# A nanobody against ribosomal protein L33

The starting design is a 123-residue nanobody that reaches its target, 50S ribosomal protein L33, mainly through its three CDR loops.

Target sequence: MAFRTEEMKSYKTVVVCDDCGKEELLCKTNCPPSFDTRMSGALSKGYTFKKEGNHFKNYCERCKQKHNDL

Starting nanobody: QVQLQESGGGLVQPGGSLRLSCAASGDPGILIYAGWYRQAPGHQRELVAVKIRLQGPRYTESVKGRFTISRDNARKMVYLQMNSLKPEDTAVYYCNADYIDDYDDNGYADDYWGQGTQVTVSS

Residues are numbered sequentially along each chain, not by an antibody scheme. All structures and changes in binding described here are predictions, not measurements.

CDR1 lies against target F35, K51 and F56. CDR2 meets the helix bearing D36, M39 and L43, the strand at F49, and the tail ending in L70. CDR3 makes backbone hydrogen bonds and pairs acidic side chains with target R38 and K51. Each round makes one or two swaps in the parent, the best design so far, and is compared with it.

## The strands and their neighbours

Round 1 combines Y33K and D105Q. In the parent, Y33 rests on target K51 and F56, and D105 forms a salt bridge with target R38. Predicted affinity falls. The new lysine keeps only F56, and the glutamine hardly reaches R38. Placing a positive charge near K51 and removing the salt bridge could both contribute.

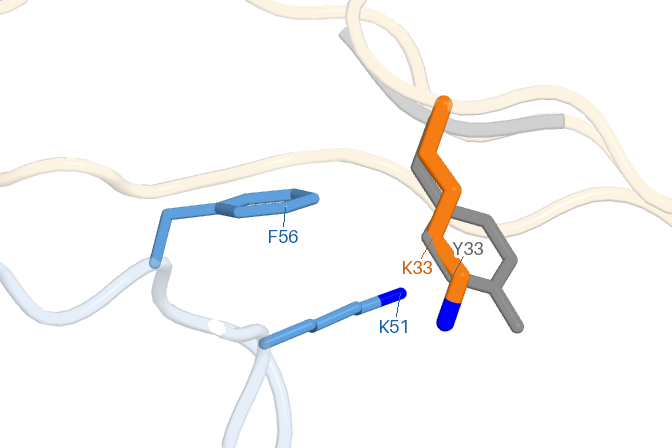
Y33K beside target K51 and F56, with the old side chain gray, the new one orange and target residues blue. The close-ups each come from a single predicted structure, whose polar contacts are dashed; a bond that most other predictions lack is treated as absent in the text.

Round 2 makes Q55I and N106Y. Binder Q55 touches target L43 and hydrogen-bonds to the F49 backbone, while N106 bonds through its own backbone to target H55. The pair is expected to hurt. Tyrosine preserves the backbone bond. Isoleucine contacts M39, L43 and F49 but cannot hydrogen-bond through its side chain, which may outweigh the added packing.

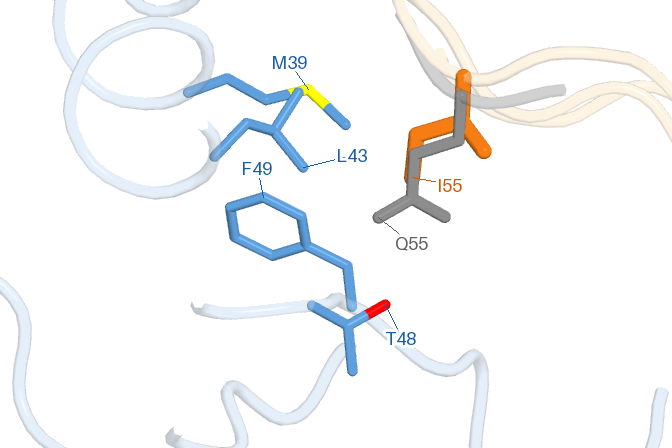
Q55I with target M39, L43, T48 and F49.

Round 3, Y108R, replaces a ring that lies against target H55. Predicted affinity holds roughly steady. Arginine finds no stable partner and binder N106 loses its bond to H55, so these contacts seem dispensable.

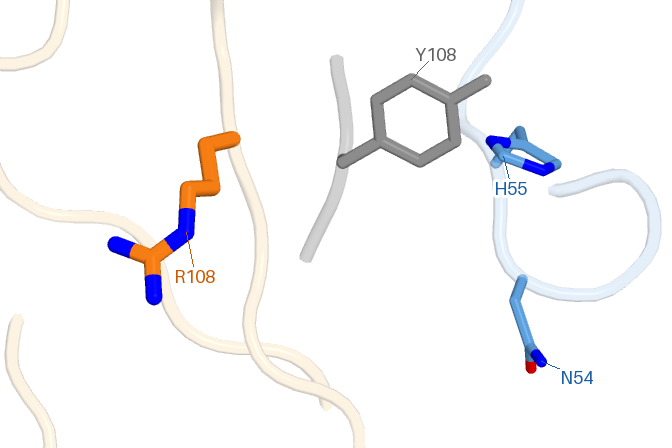
Y108R near target N54 and H55.

Round 4 pairs D98E with Y108F. Binder D98 touches target K51 and F56 and forms a salt bridge with K51; Y108 touches H55. The result is a drop in predicted affinity. Glutamate keeps the bridge but loses the packing, and phenylalanine makes no lasting contact. Since position 108 tolerated arginine, the longer acid is the likelier cause.

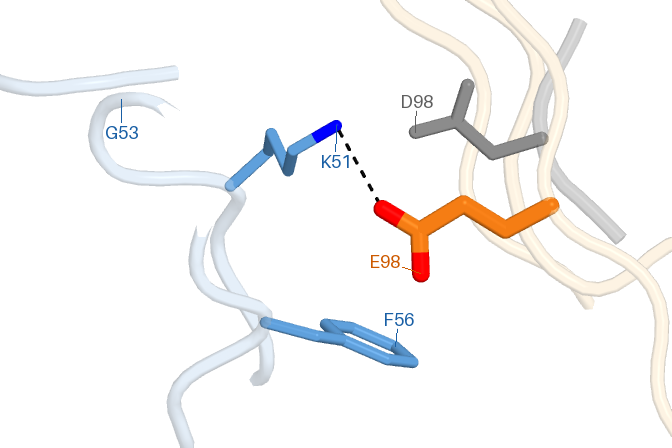
D98E with target K51, G53 and F56.

Round 5 tries I30L, at a residue touching target F35. Binding is predicted to stay much the same. Leucine also meets F35, suggesting that either branching pattern serves.

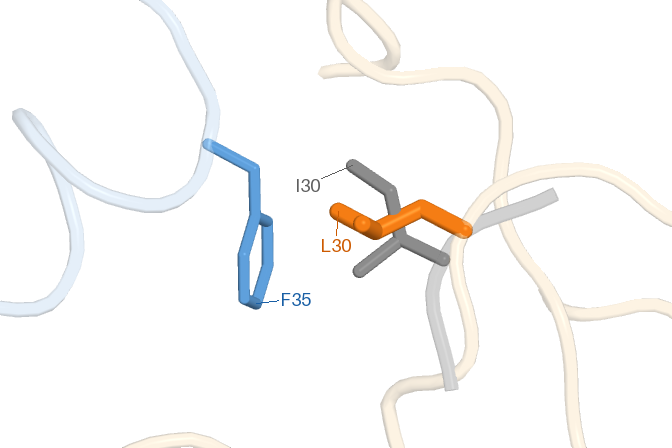
I30L beside target F35.

Round 6 brings Q55L and Y108H, altering the glutamine that contacts target L43 and the F49 backbone and the tyrosine on H55. Predicted affinity declines. Histidine stays on H55 and leucine on L43, but the bond to F49 disappears, as does binder I52's contact with that residue. The glutamine may help hold CDR2 against the strand.

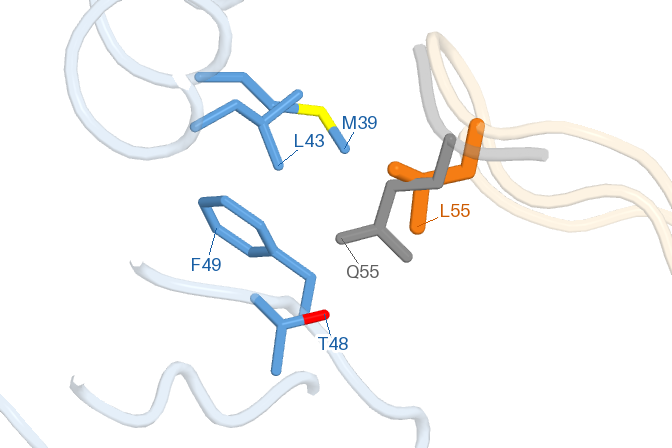
Q55L with target M39, L43, T48 and F49.

In round 7, Y33I replaces the ring on target K51 and F56, and Y103T replaces one that only grazes P32 and R38. These swaps are expected to hurt. The complex cannot be modelled reliably, so no new contacts can be read. Both losing designs that lack Y33 carry a second swap, leaving its importance plausible but unproven.

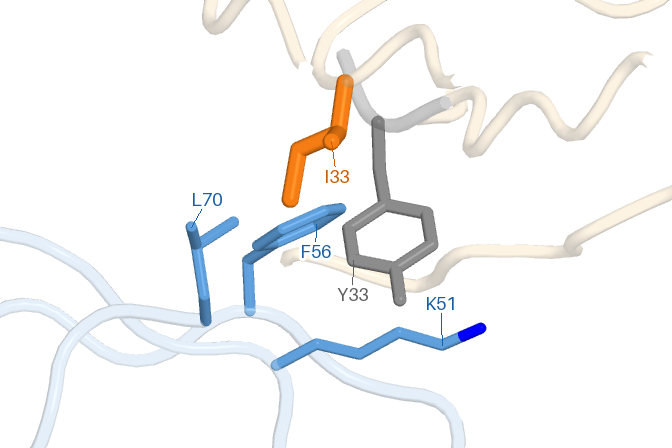
Y33I with target K51, F56 and L70.

## CDR2 along the helix

Round 8 makes Q55V alone, at the glutamine spanning target L43 and the F49 backbone. Predicted affinity falls. Valine retains L43 but loses the hydrogen bond, and binder I52 again leaves F49. With no second swap involved, this is the clearest evidence that the polar side chain matters.

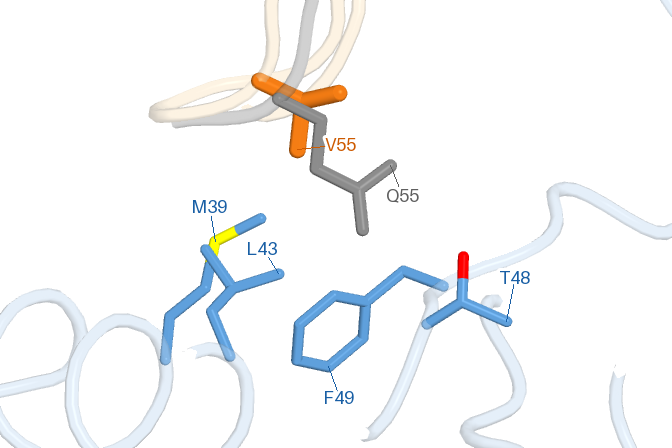
Q55V with target M39, L43, T48 and F49.

Round 9 introduces L54G and D111G. The parent's L54 lies on target M39 and S40, and D111 pairs with K51. Affinity is predicted to drop, and no dependable binding arrangement emerges. Glycine removes both side chains and may loosen the loops, but the two effects cannot be separated.

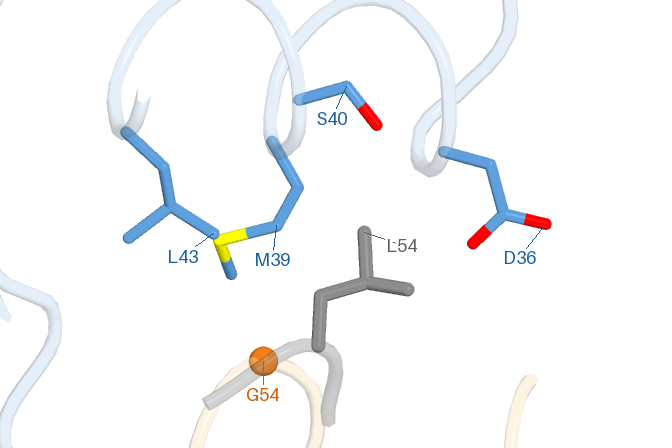
L54G with target D36, M39, S40 and L43.

Round 10 combines L54W, at the leucine on target M39 and S40, with I100L, at the isoleucine on F35. Predicted affinity scarcely moves. Both new residues add contact with target D36, tryptophan through a hydrogen bond as well. However, binder I30, R53 and Q55 lose packing, so gains and losses may cancel.

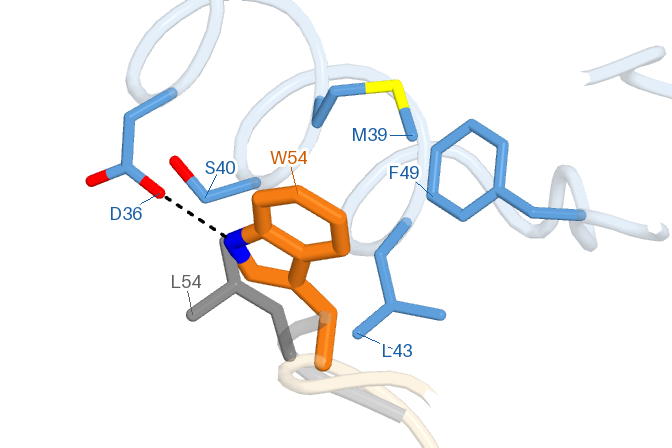
L54W with target D36, M39, S40, L43 and F49.

Round 11 makes Q55F and R58Y. Binder Q55 contacts target L43 and the F49 backbone; R58 bonds to the backbones of N68 and D69 and touches L70. Predicted affinity falls sharply. The model gives no trustworthy placement, though trading two flexible hydrogen-bond donors for bulky rings could unseat CDR2.

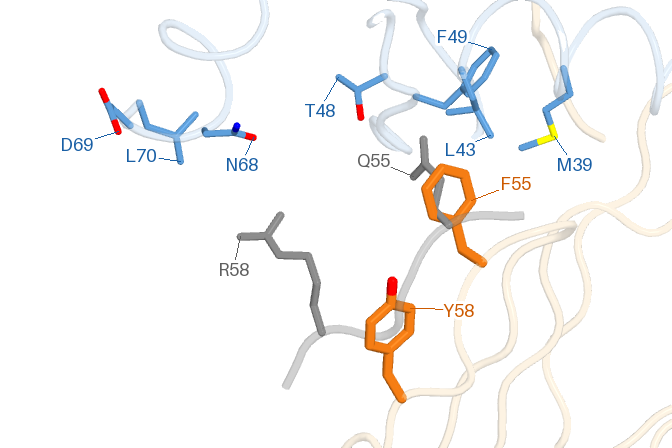
Q55F and R58Y with target M39, L43, T48, F49, N68, D69 and L70.

## Around F35 and F56

Round 12 is I32F, at a CDR1 residue touching target F35 and F56. Predicted affinity rises, and this design becomes the parent. Phenylalanine keeps both contacts and reaches M39. Although some neighbouring contacts are lost, the larger ring probably fills this hydrophobic patch better.

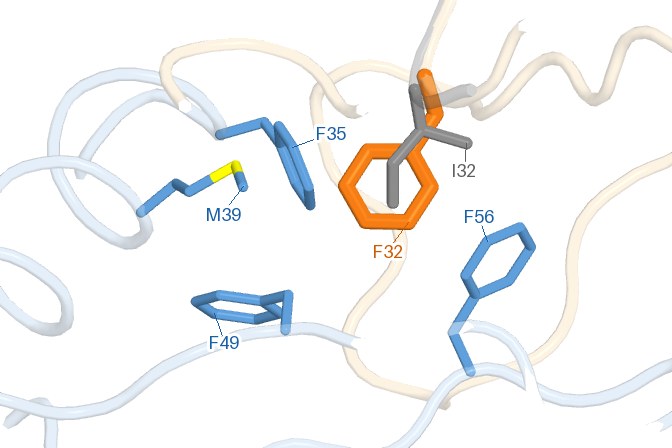
I32F with target F35, M39, F49 and F56.

Round 13, G107L, adds a side chain where the parent only brushes target F56. The swap is expected to make little difference, and is not kept. Leucine meets F35 and F56, but binder L54 slips from S40 and Q55 from M39, perhaps offsetting the gain.

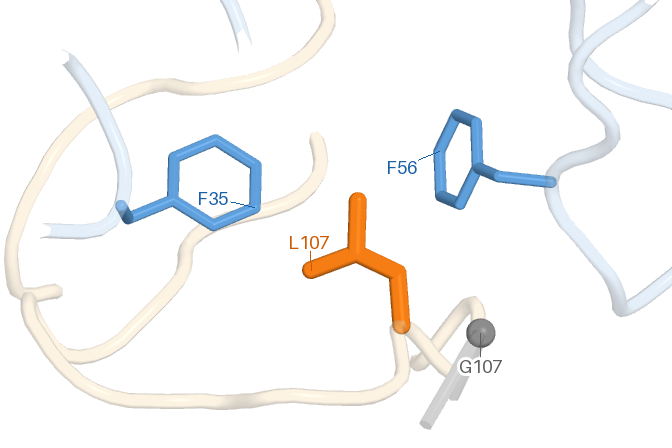
G107L beside target F35 and F56.

Round 14 joins N96T and D102E. Binder N96 hydrogen-bonds to target K51, and D102 to F35 and R38. With predicted affinity about level, the parent stays. Threonine barely reaches K51, while glutamate keeps a backbone bond to F35 and adds contact with S34. New contacts between binder A109 and target N54 may compensate for the lost bonds.

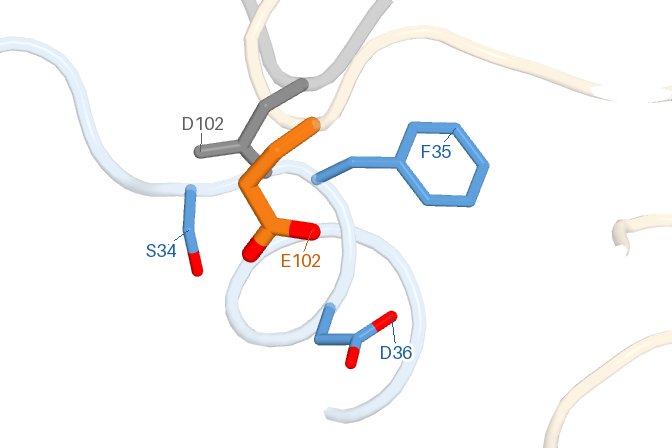
D102E with target S34, F35 and D36.

Round 15 makes F32V, replacing the ring on target F35, M39 and F56. This is expected to hurt. Valine keeps F35 and F56 but, like the original isoleucine, misses M39, and binder Q55 loses its bond to F49. Together, the variants suggest that this site rewards a large hydrophobic side chain.

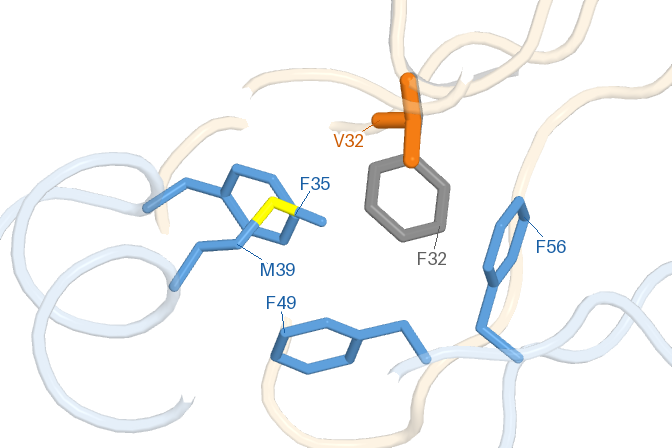
F32V with target F35, M39, F49 and F56.

## From the helix to the tail

Round 16 combines L54M and D98T. In this parent, L54 touches target D36, M39 and S40, while D98 pairs with K51 and touches F56. The combination is expected to help, and both swaps carry forward. Methionine extends to L43, and threonine keeps F56 without the salt bridge. A flexible chain may suit the helix, and K51 still has binder D111 nearby, but neither swap is tested alone.

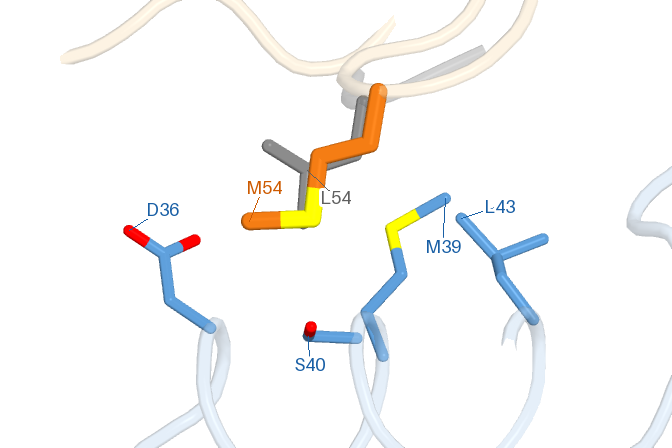
L54M with target D36, M39, S40 and L43.

Round 17 tries Y59V, at a residue that only skims target L70. Predicted affinity is essentially unchanged, so the parent stands. Valine is equally remote, suggesting that this position contributes little.

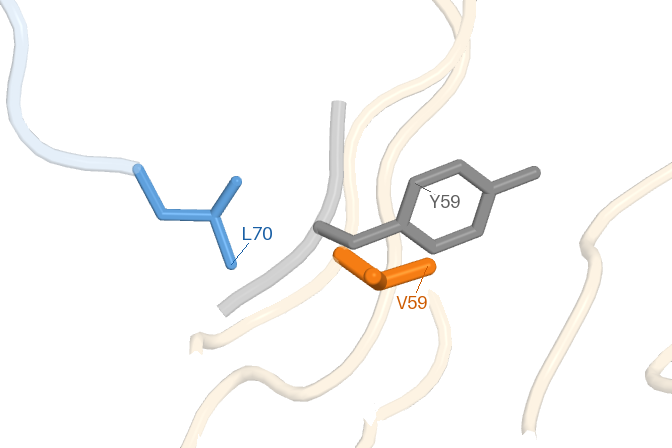
Y59V near target L70.

Round 18 pairs Y59A, at that same marginal contact with target L70, with I100V, at the isoleucine on F35. Predicted affinity rises, and both swaps are kept. Alanine remains peripheral, while valine touches F35 and F56, and binder F32 gains F49 and K50. The smaller residue at 100 may let the loops settle, though an indirect effect of alanine cannot be excluded.

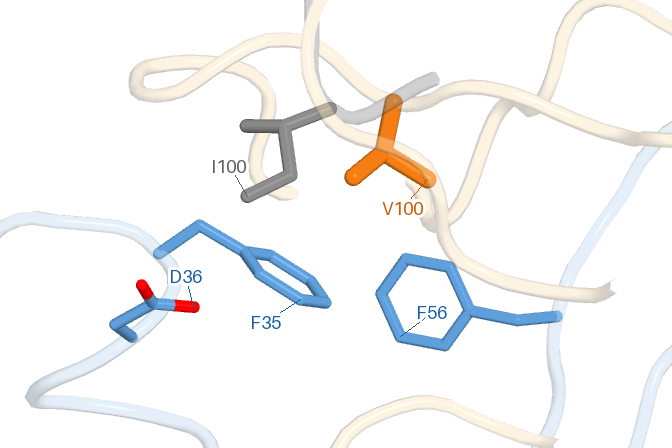
I100V with target F35, D36 and F56.

## The whole interface

The best design carries I32F, L54M, Y59A, D98T and I100V. Its predicted affinity is far above the starting design's, and its interface is modelled with confidence.

Final nanobody: QVQLQESGGGLVQPGGSLRLSCAASGDPGILFYAGWYRQAPGHQRELVAVKIRMQGPRATESVKGRFTISRDNARKMVYLQMNSLKPEDTAVYYCNATYVDDYDDNGYADDYWGQGTQVTVSS

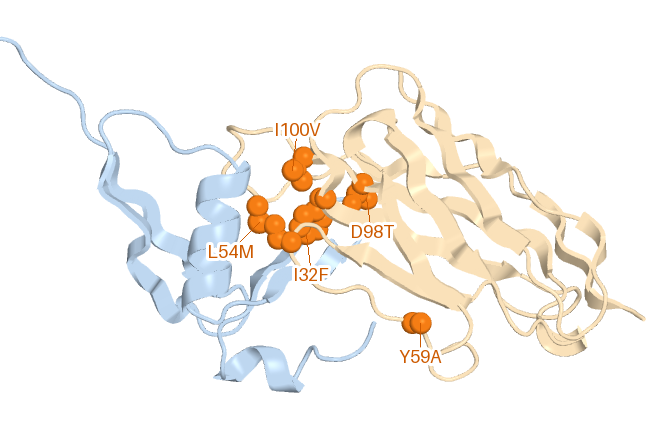
The final complex, with the target pale blue, the binder pale orange and side chains that differ from the start as orange spheres.

The predictions favor hydrophobic cover over target F35, M39, F49 and F56, above all from an aromatic ring at binder position 32. Methionine at 54 and valine at 100 fit alongside it, though each arrived with another swap. Around this patch, they favor keeping glutamine at 55 to bond with the target's F49 backbone. Evidence from paired swaps also supports retaining Y33, R58, and the acids D105 and D111 opposite target R38 and K51.

Binder positions 30, 59, 107 and 108 appear tolerant, and 98 need not be charged. The changes to avoid are a small side chain at 32, a hydrophobic one at 55 and, less certainly, glycine at 54 or 111 and glutamate at 98. Extra contacts alone do not ensure higher predicted affinity, especially when they displace others.